# Fitting a nanobody to a bAvd-like domain

A tyrosine near the end of a helix is the landmark of this site on a bAvd-like domain-containing protein from Desulfobacterales. The binder is a nanobody, numbered sequentially rather than by an antibody scheme. All structures here are models, and every outcome is a prediction drawn from the modelled interface, not a measurement.

Target sequence: MTLQTGDIHALTRVYDLLLWIIPVLEKYPKTQKFLLADRIETGLLDIQDLLLQAVYTKQKLQALHQSNMRLEQIRFLIRLSKDLRFLGLKQYEHASGRVDEIGREIGGWIRHCRGRETQ

Starting nanobody: DVQLVESGGGLVQPGGSLRLSCAASGDLSRFNVVGWYRQAPGKQRELVATITRSGTPLYADSVKGRFTISRDNAKNTVYLQMNSLRPEDTAVYYCNALIFRLGRGLREYWGQGTLVTVSS

The predicted pose of the binder on its target:
Amino acid sequence: MTLQTGDIHALTRVYDLLLWIIPVLEKYPKTQKFLLADRIETGLLDIQDLLLQAVYTKQKLQALHQSNMRLEQIRFLIRLSKDLRFLGLKQYEHASGRVDEIGREIGGWIRHCRGRETQ
Amino acid sequence: DVQLVESGGGLVQPGGSLRLSCAASGDLSRFNVVGWYRQAPGKQRELVATITRSGTPLYADSVKGRFTISRDNAKNTVYLQMNSLRPEDTAVYYCNALIFRLGRGLREYWGQGTLVTVSS
């Protein structure tokens, strides 16, 4: 139950955020698409790949920690997008909430992997 | 459908090098994660290395620093450069690819394997 649920939930959360955010990022000013929008999109795609690495390897912690690092970079870029007014407040709150959900799923996955090591 | 074909295995002396290739029949850029596993006689199959679309590698501790994984999307090929080979690296090496497709779930593909023997 919880083992498979955690794996599937993180991938689903990343996919759902990609589905919602890609059209939003397309509306960024042209001068910022390369520096900001593109980095958010490619960062989320990288997290998807890293989570897939974690699903199909016994050495999960490295990929999960890299996913967390990329997620923190994306959190910063989303905050910057709001501060530069490329995202409205509702868009920022939605995106930030989705990032928090992904972070909780990855964090739970990491704790599960470490719990198995200490048991 | 996707086919993976390994090549480059063989007999090599300890300290030597081999380069394994895995050719994909389709567009390699579709694969989220591609990599190499190995199975020595009497042992379970184990991860050697994987690499993401953006080029982020993951290595087993036993090969880190000696093996390098890369992918060349233009040639539809994944490589494993194996340096400083040891007798314990002797195994059948398998290419593996993962595709996550919306609405269809996760698909996994395996090659047939190529034998690497490291012996004096």

Each mutant is built on, and compared with, the best design so far.

## 1. Binder positions 98 and 108

What does L98->G/E108->L do in CDR3?

Prediction: The modelled interface deteriorates sharply, leaving no reliable pose. Originally, L98 rests against target Y56 and E108 only grazes it. Glycine may remove support for that ring and loosen the loop, but either mutation could be responsible.

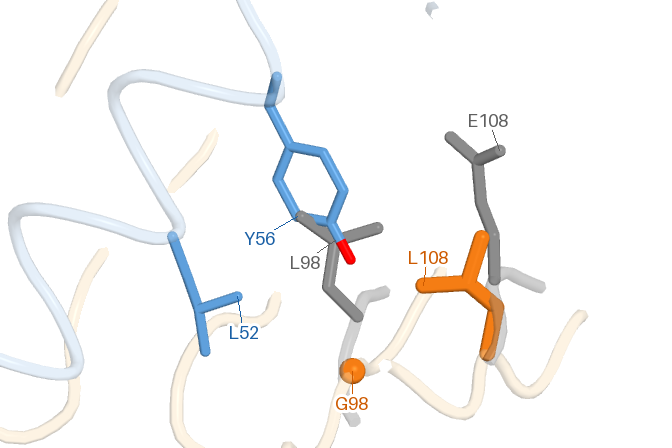
L98->G/E108->L near target L52 and Y56, with old side chains gray, new ones orange and target residues blue. These views use one predicted model apiece and draw its polar contacts as dashes; some don't hold up in repeat predictions, and the text doesn't count them.

## 2. Binder positions 32 and 58

How does N32->K/L58->H, spanning CDR1 and CDR2, fare?

Prediction: It is predicted to be very damaging, and its placement is uncertain. Binder N32 hydrogen-bonds to target D49 and touches target L52, while binder L58 lies against target Q53. Lysine might complement the aspartate's charge, yet may be too long to fit.

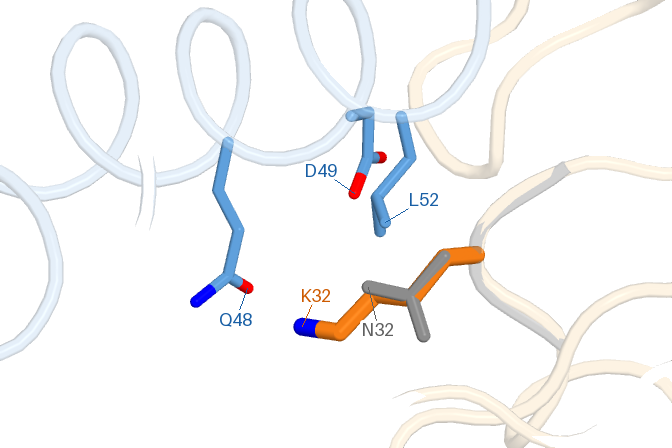
N32->K, overlaid on the earlier pose, with target Q48, D49 and L52.

## 3. Binder position 100

What follows from F100->L in CDR3?

Prediction: Binding is predicted to strengthen. The phenylalanine contacts target L52, whereas leucine settles against target Q48, and binder R53 gains a hydrogen bond to the backbone of target L45. The smaller side chain may let the neighbouring loop seat better. This mutation is carried forward.

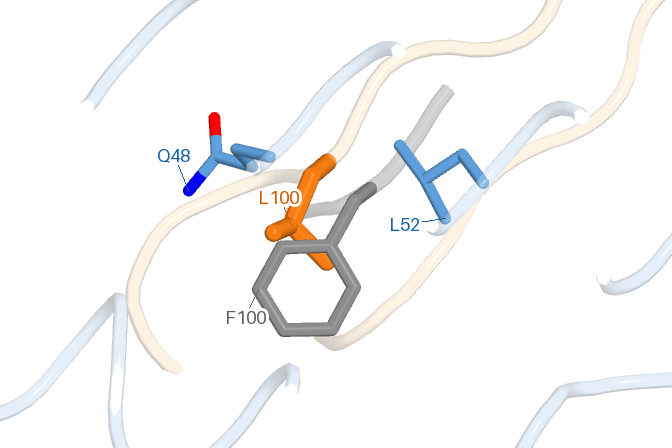
F100->L beside target Q48 and L52.

## 4. Binder positions 52 and 58

How does CDR2 respond to T52->I/L58->N?

Prediction: The pair is predicted to be tolerated, without gain, and is not kept. Isoleucine trades threonine's contact with target Q53 for target D46 and L50, still touching D49. Asparagine adds hydrogen bonds to target Q53 and Q66. However, binder T56 loses its contacts and binder R53 its bond to target L45, so gains and losses may cancel.

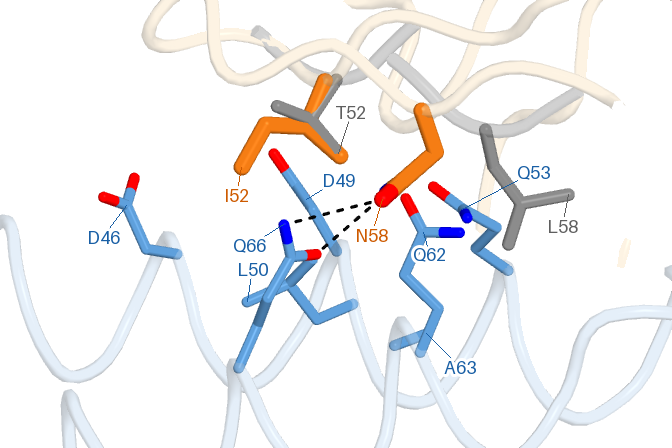
T52->I/L58->N among target D46, D49, L50, Q53 and Q66.

## 5. Binder positions 53 and 58

What is the effect of R53->S/L58->T in CDR2?

Prediction: It is predicted to weaken binding greatly, and no dependable pose emerges. Binder R53 forms a salt bridge with target D49 and hydrogen-bonds to target Q48 and L45. Serine lacks the necessary reach and charge, though changing binder L58, beside target Q53 and T57, may also contribute.

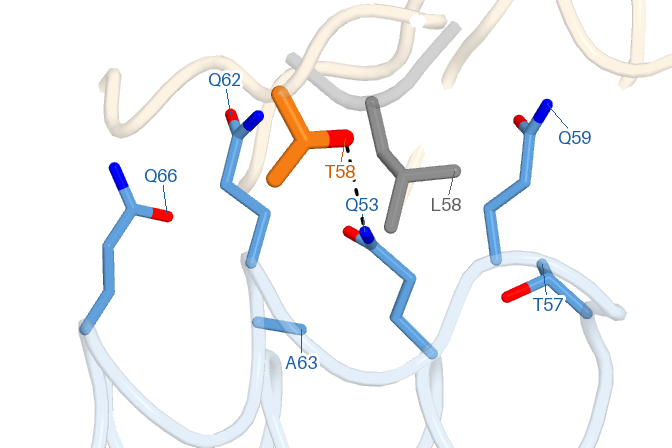
L58->T near target Q53, T57 and Q62.

## 6. Binder positions 32 and 50

What happens with N32->K/T50->H in CDR1 and CDR2?

Prediction: The modelled interface deteriorates severely, with no convincing placement. Binder N32, now bonded to target Q48 and D49, and binder T50, bonded to target Q53, both give way to larger residues. Lysine recurs from mutant 2, making it a suspect without isolating it.

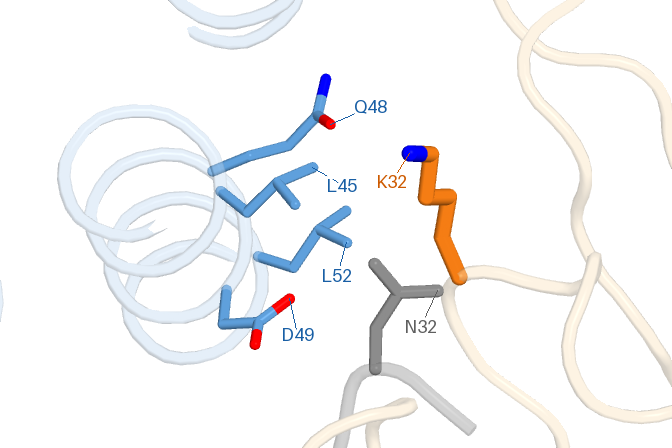
N32->K beside target Q48, D49 and L52.

## 7. Binder positions 105 and 108

How does G105->W/E108->R affect CDR3?

Prediction: The modelled interface improves. Where glycine has no stable contact, tryptophan meets target Q4. Arginine lies against target Y56, which glutamate only brushes, and pairs its backbone with target M1. Binder G103 and R104 gain backbone hydrogen bonds to target T5, while binder L102 leaves target Y15. Engaging the target's N-terminus plausibly helps, but the credit cannot be divided. Both mutations are kept.

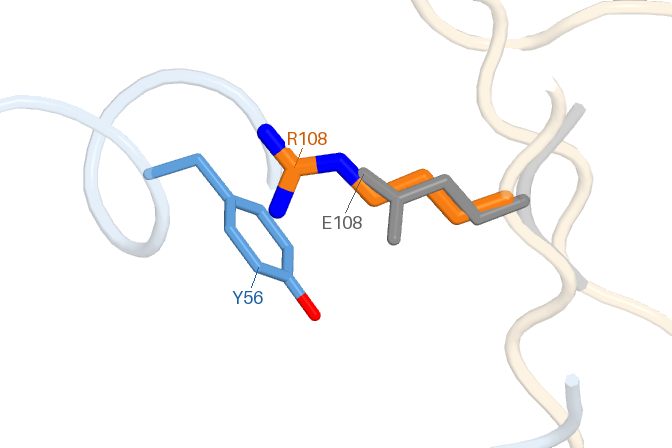
E108->R next to target Y56.

## 8. Binder positions 32 and 103

What comes of N32->F/G103->L in CDR1 and CDR3?

Prediction: This mutant is predicted to be highly damaging and cannot be placed reliably. Phenylalanine cannot reproduce asparagine's hydrogen bonds to target Q48 and D49. Leucine may also disfavor the backbone shape that lets binder G103 bond to target T5.

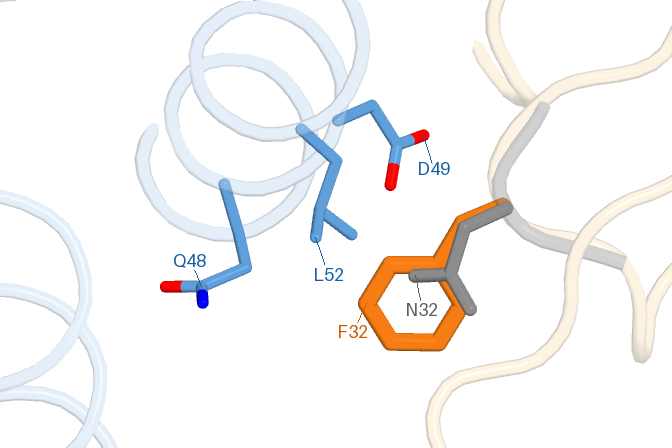
N32->F near target Q48, D49 and L52.

## 9. Binder position 56

Does T56->S in CDR2 make a difference?

Prediction: It is predicted to be tolerated, with little change. Serine loses threonine's contact with target L50 but retains the backbone hydrogen bond to target Q53, suggesting that the methyl group matters little. Threonine stays.

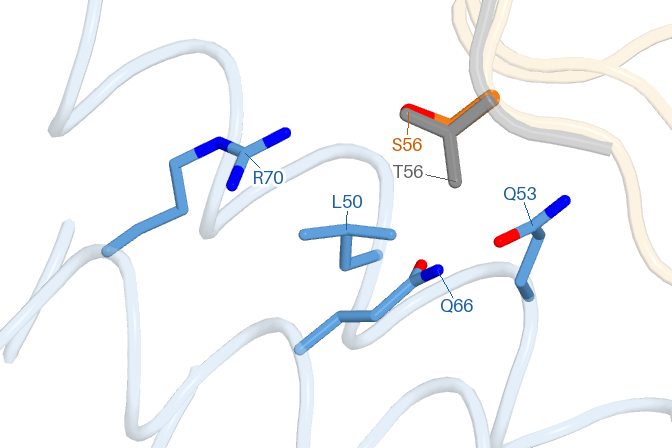
T56->S beside target L50 and Q53.

## 10. Binder positions 58 and 106

What does L58->P/L106->I do across CDR2 and CDR3?

Prediction: Binding is predicted to weaken drastically, leaving the pose unresolved. Proline may distort the strand that holds binder L58 against target Q53 and T57. Isoleucine is a milder replacement for binder L106, which contacts target L3, L52 and Y56, but this pair cannot separate the effects.

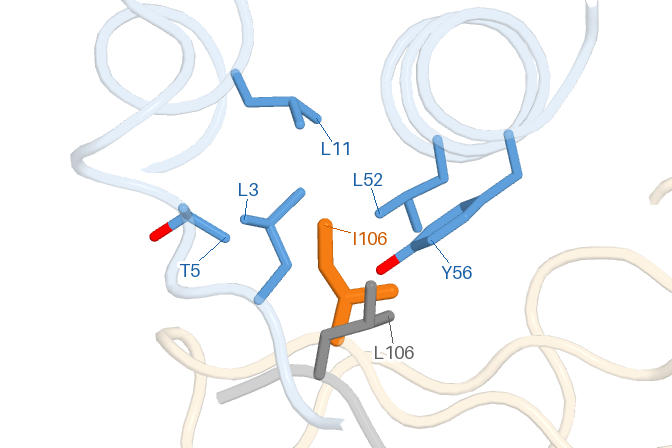
L106->I near target L3, L52 and Y56.

## 11. Binder position 106

How does L106->T fare in CDR3?

Prediction: The modelled interface holds roughly steady. Threonine gives up target L3 and L52 but still touches target Y56 and hydrogen-bonds to it. The loop's bonds to target T5 disappear, while binder V33 and L98 pick up target L52, perhaps compensating. The mutation is not kept.

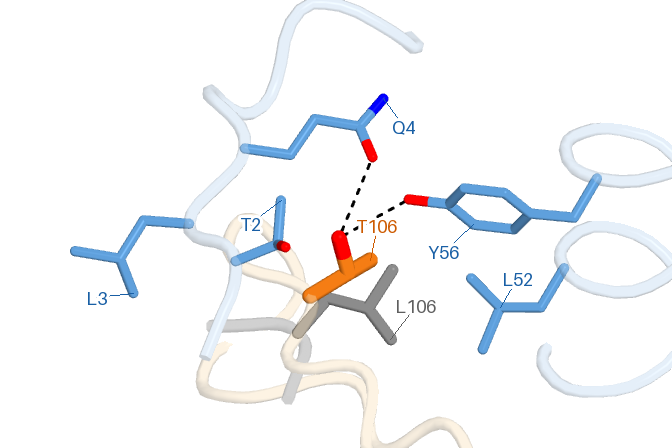
L106->T among target L3, L52 and Y56.

## 12. Binder positions 56 and 100

What results from T56->L/L100->P in CDR2 and CDR3?

Prediction: The pair is predicted to be very damaging, yielding no trustworthy pose. Leucine may crowd target L50 and Q53, where threonine fits. Proline could bend CDR3 away from target T5, Q48 and L52, all touched by binder L100 at this stage.

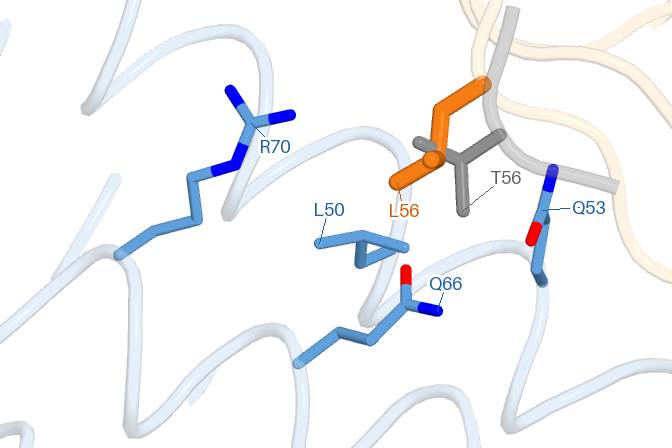
T56->L near target L50 and Q53.

## 13. Binder positions 32 and 103

What about N32->Y/G103->S in CDR1 and CDR3?

Prediction: Again the modelled interface deteriorates sharply and the pose is uncertain. Tyrosine can hydrogen-bond, but may be too bulky for asparagine's place beside target Q48 and D49. Serine could also disturb the glycine backbone facing target T5.

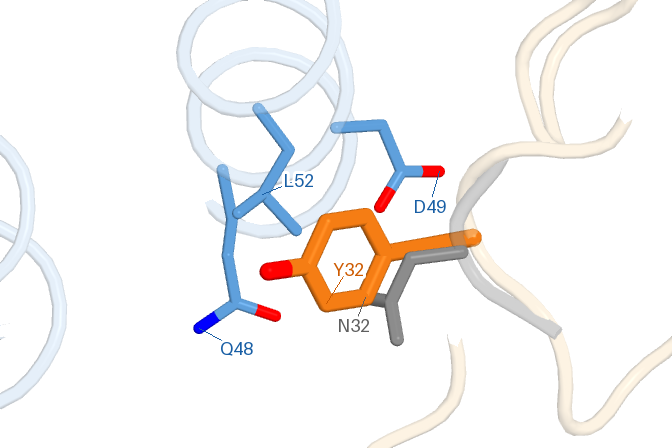
N32->Y, overlaid on the earlier pose, with target Q48, D49 and L52.

## 14. Binder position 53

What does R53->Q change in CDR2?

Prediction: It is predicted to weaken binding greatly. Glutamine keeps only the backbone hydrogen bond to target D49, losing the salt bridge and the bonds to target L45 and Q48. Binder N32 also lets go of Q48. This single mutation suggests that arginine's long, charged side chain anchors the region.

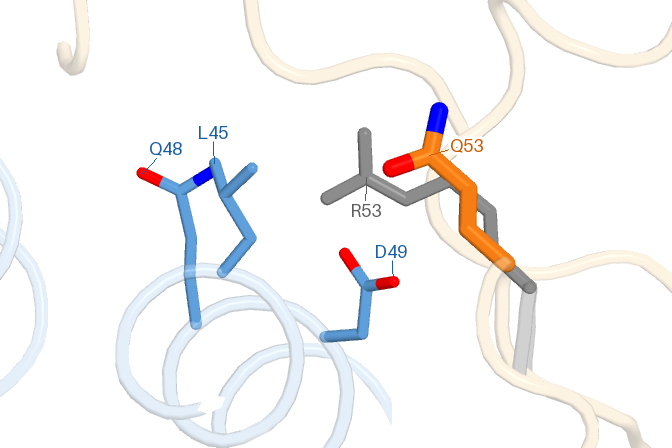
R53->Q facing target L45, Q48 and D49.

## 15. Binder positions 50 and 106

How does T50->N/L106->I affect CDR2 and CDR3?

Prediction: It is predicted to be advantageous, and both mutations are kept. Asparagine preserves threonine's hydrogen bond to target Q53. Isoleucine still contacts target L3, L52 and Y56, though leucine's backbone bond to L3 is gone. These contacts do not explain the gain. Isoleucine's acceptance here points toward proline as the problem in mutant 10.

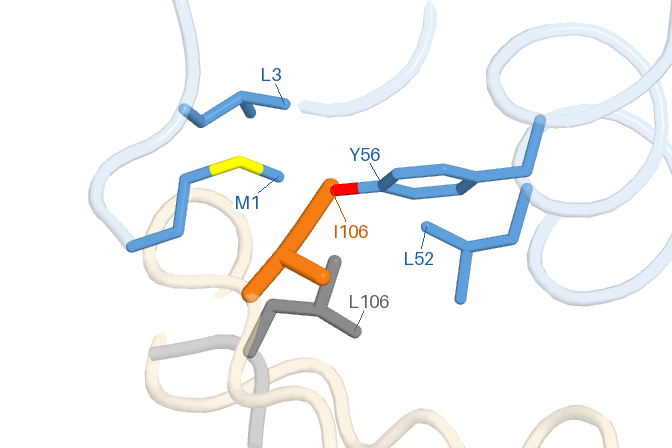
L106->I against target L3, L52 and Y56.

## 16. Binder position 58

What is the effect of L58->D in CDR2?

Prediction: The modelled interface deteriorates greatly, and leucine stays. Aspartate retains contact with target Q53 and T57 and even hydrogen-bonds to T57, but binder R53 loses target Q48 and binder L100 loses target L52. Since neutral asparagine is accommodated in mutant 4, partly burying a charge may be the cost.

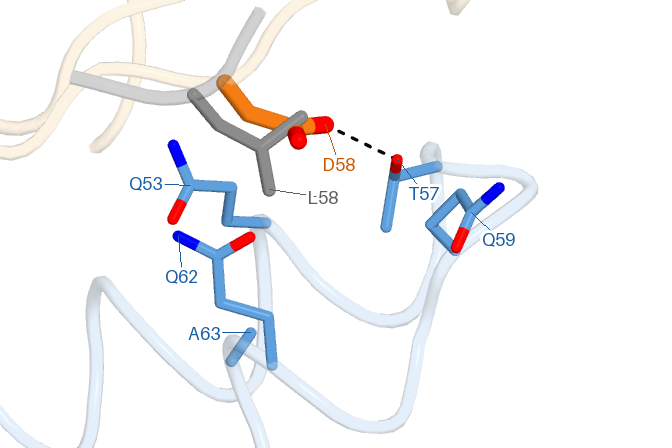
L58->D beside target Q53 and T57.

## What this target wants

The best design overall is mutant 15, carrying T50->N/F100->L/G105->W/L106->I/E108->R. Its modelled interface is confident and far better than the starting one.

Final nanobody: DVQLVESGGGLVQPGGSLRLSCAASGDLSRFNVVGWYRQAPGKQRELVANITRSGTPLYADSVKGRFTISRDNAKNTVYLQMNSLRPEDTAVYYCNALILRLGRWIRRYWGQGTLVTVSS

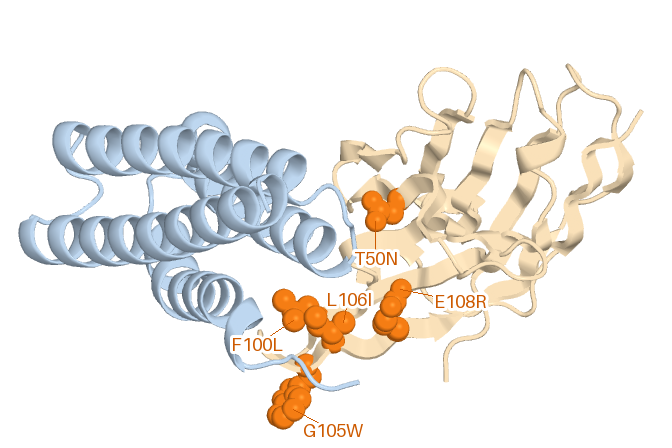
The final complex, with the target pale blue, the binder pale orange and the changed side chains as orange spheres.

The predictions favor arginine at binder position 53, pairing with target D49, and compact polar neighbours: binder N32 for target Q48 and D49, and binder N50 for target Q53. Binder position 56 accepts threonine or serine, and position 58 suits leucine or possibly asparagine.

Around target Y56, they favor the nonpolar surfaces of binder L98 and I106 and the long side chain of R108, although threonine also serves at 106. Leucine is preferred to phenylalanine at binder position 100. Binder W105, introduced together with R108, reaches the target's N-terminus.

The clearest things to avoid are losing binder R53 and placing aspartate at 58. Large residues at 32, proline at 58 or 100, and replacement of L98 or G103 also look unfavorable, though that evidence comes only from paired mutations.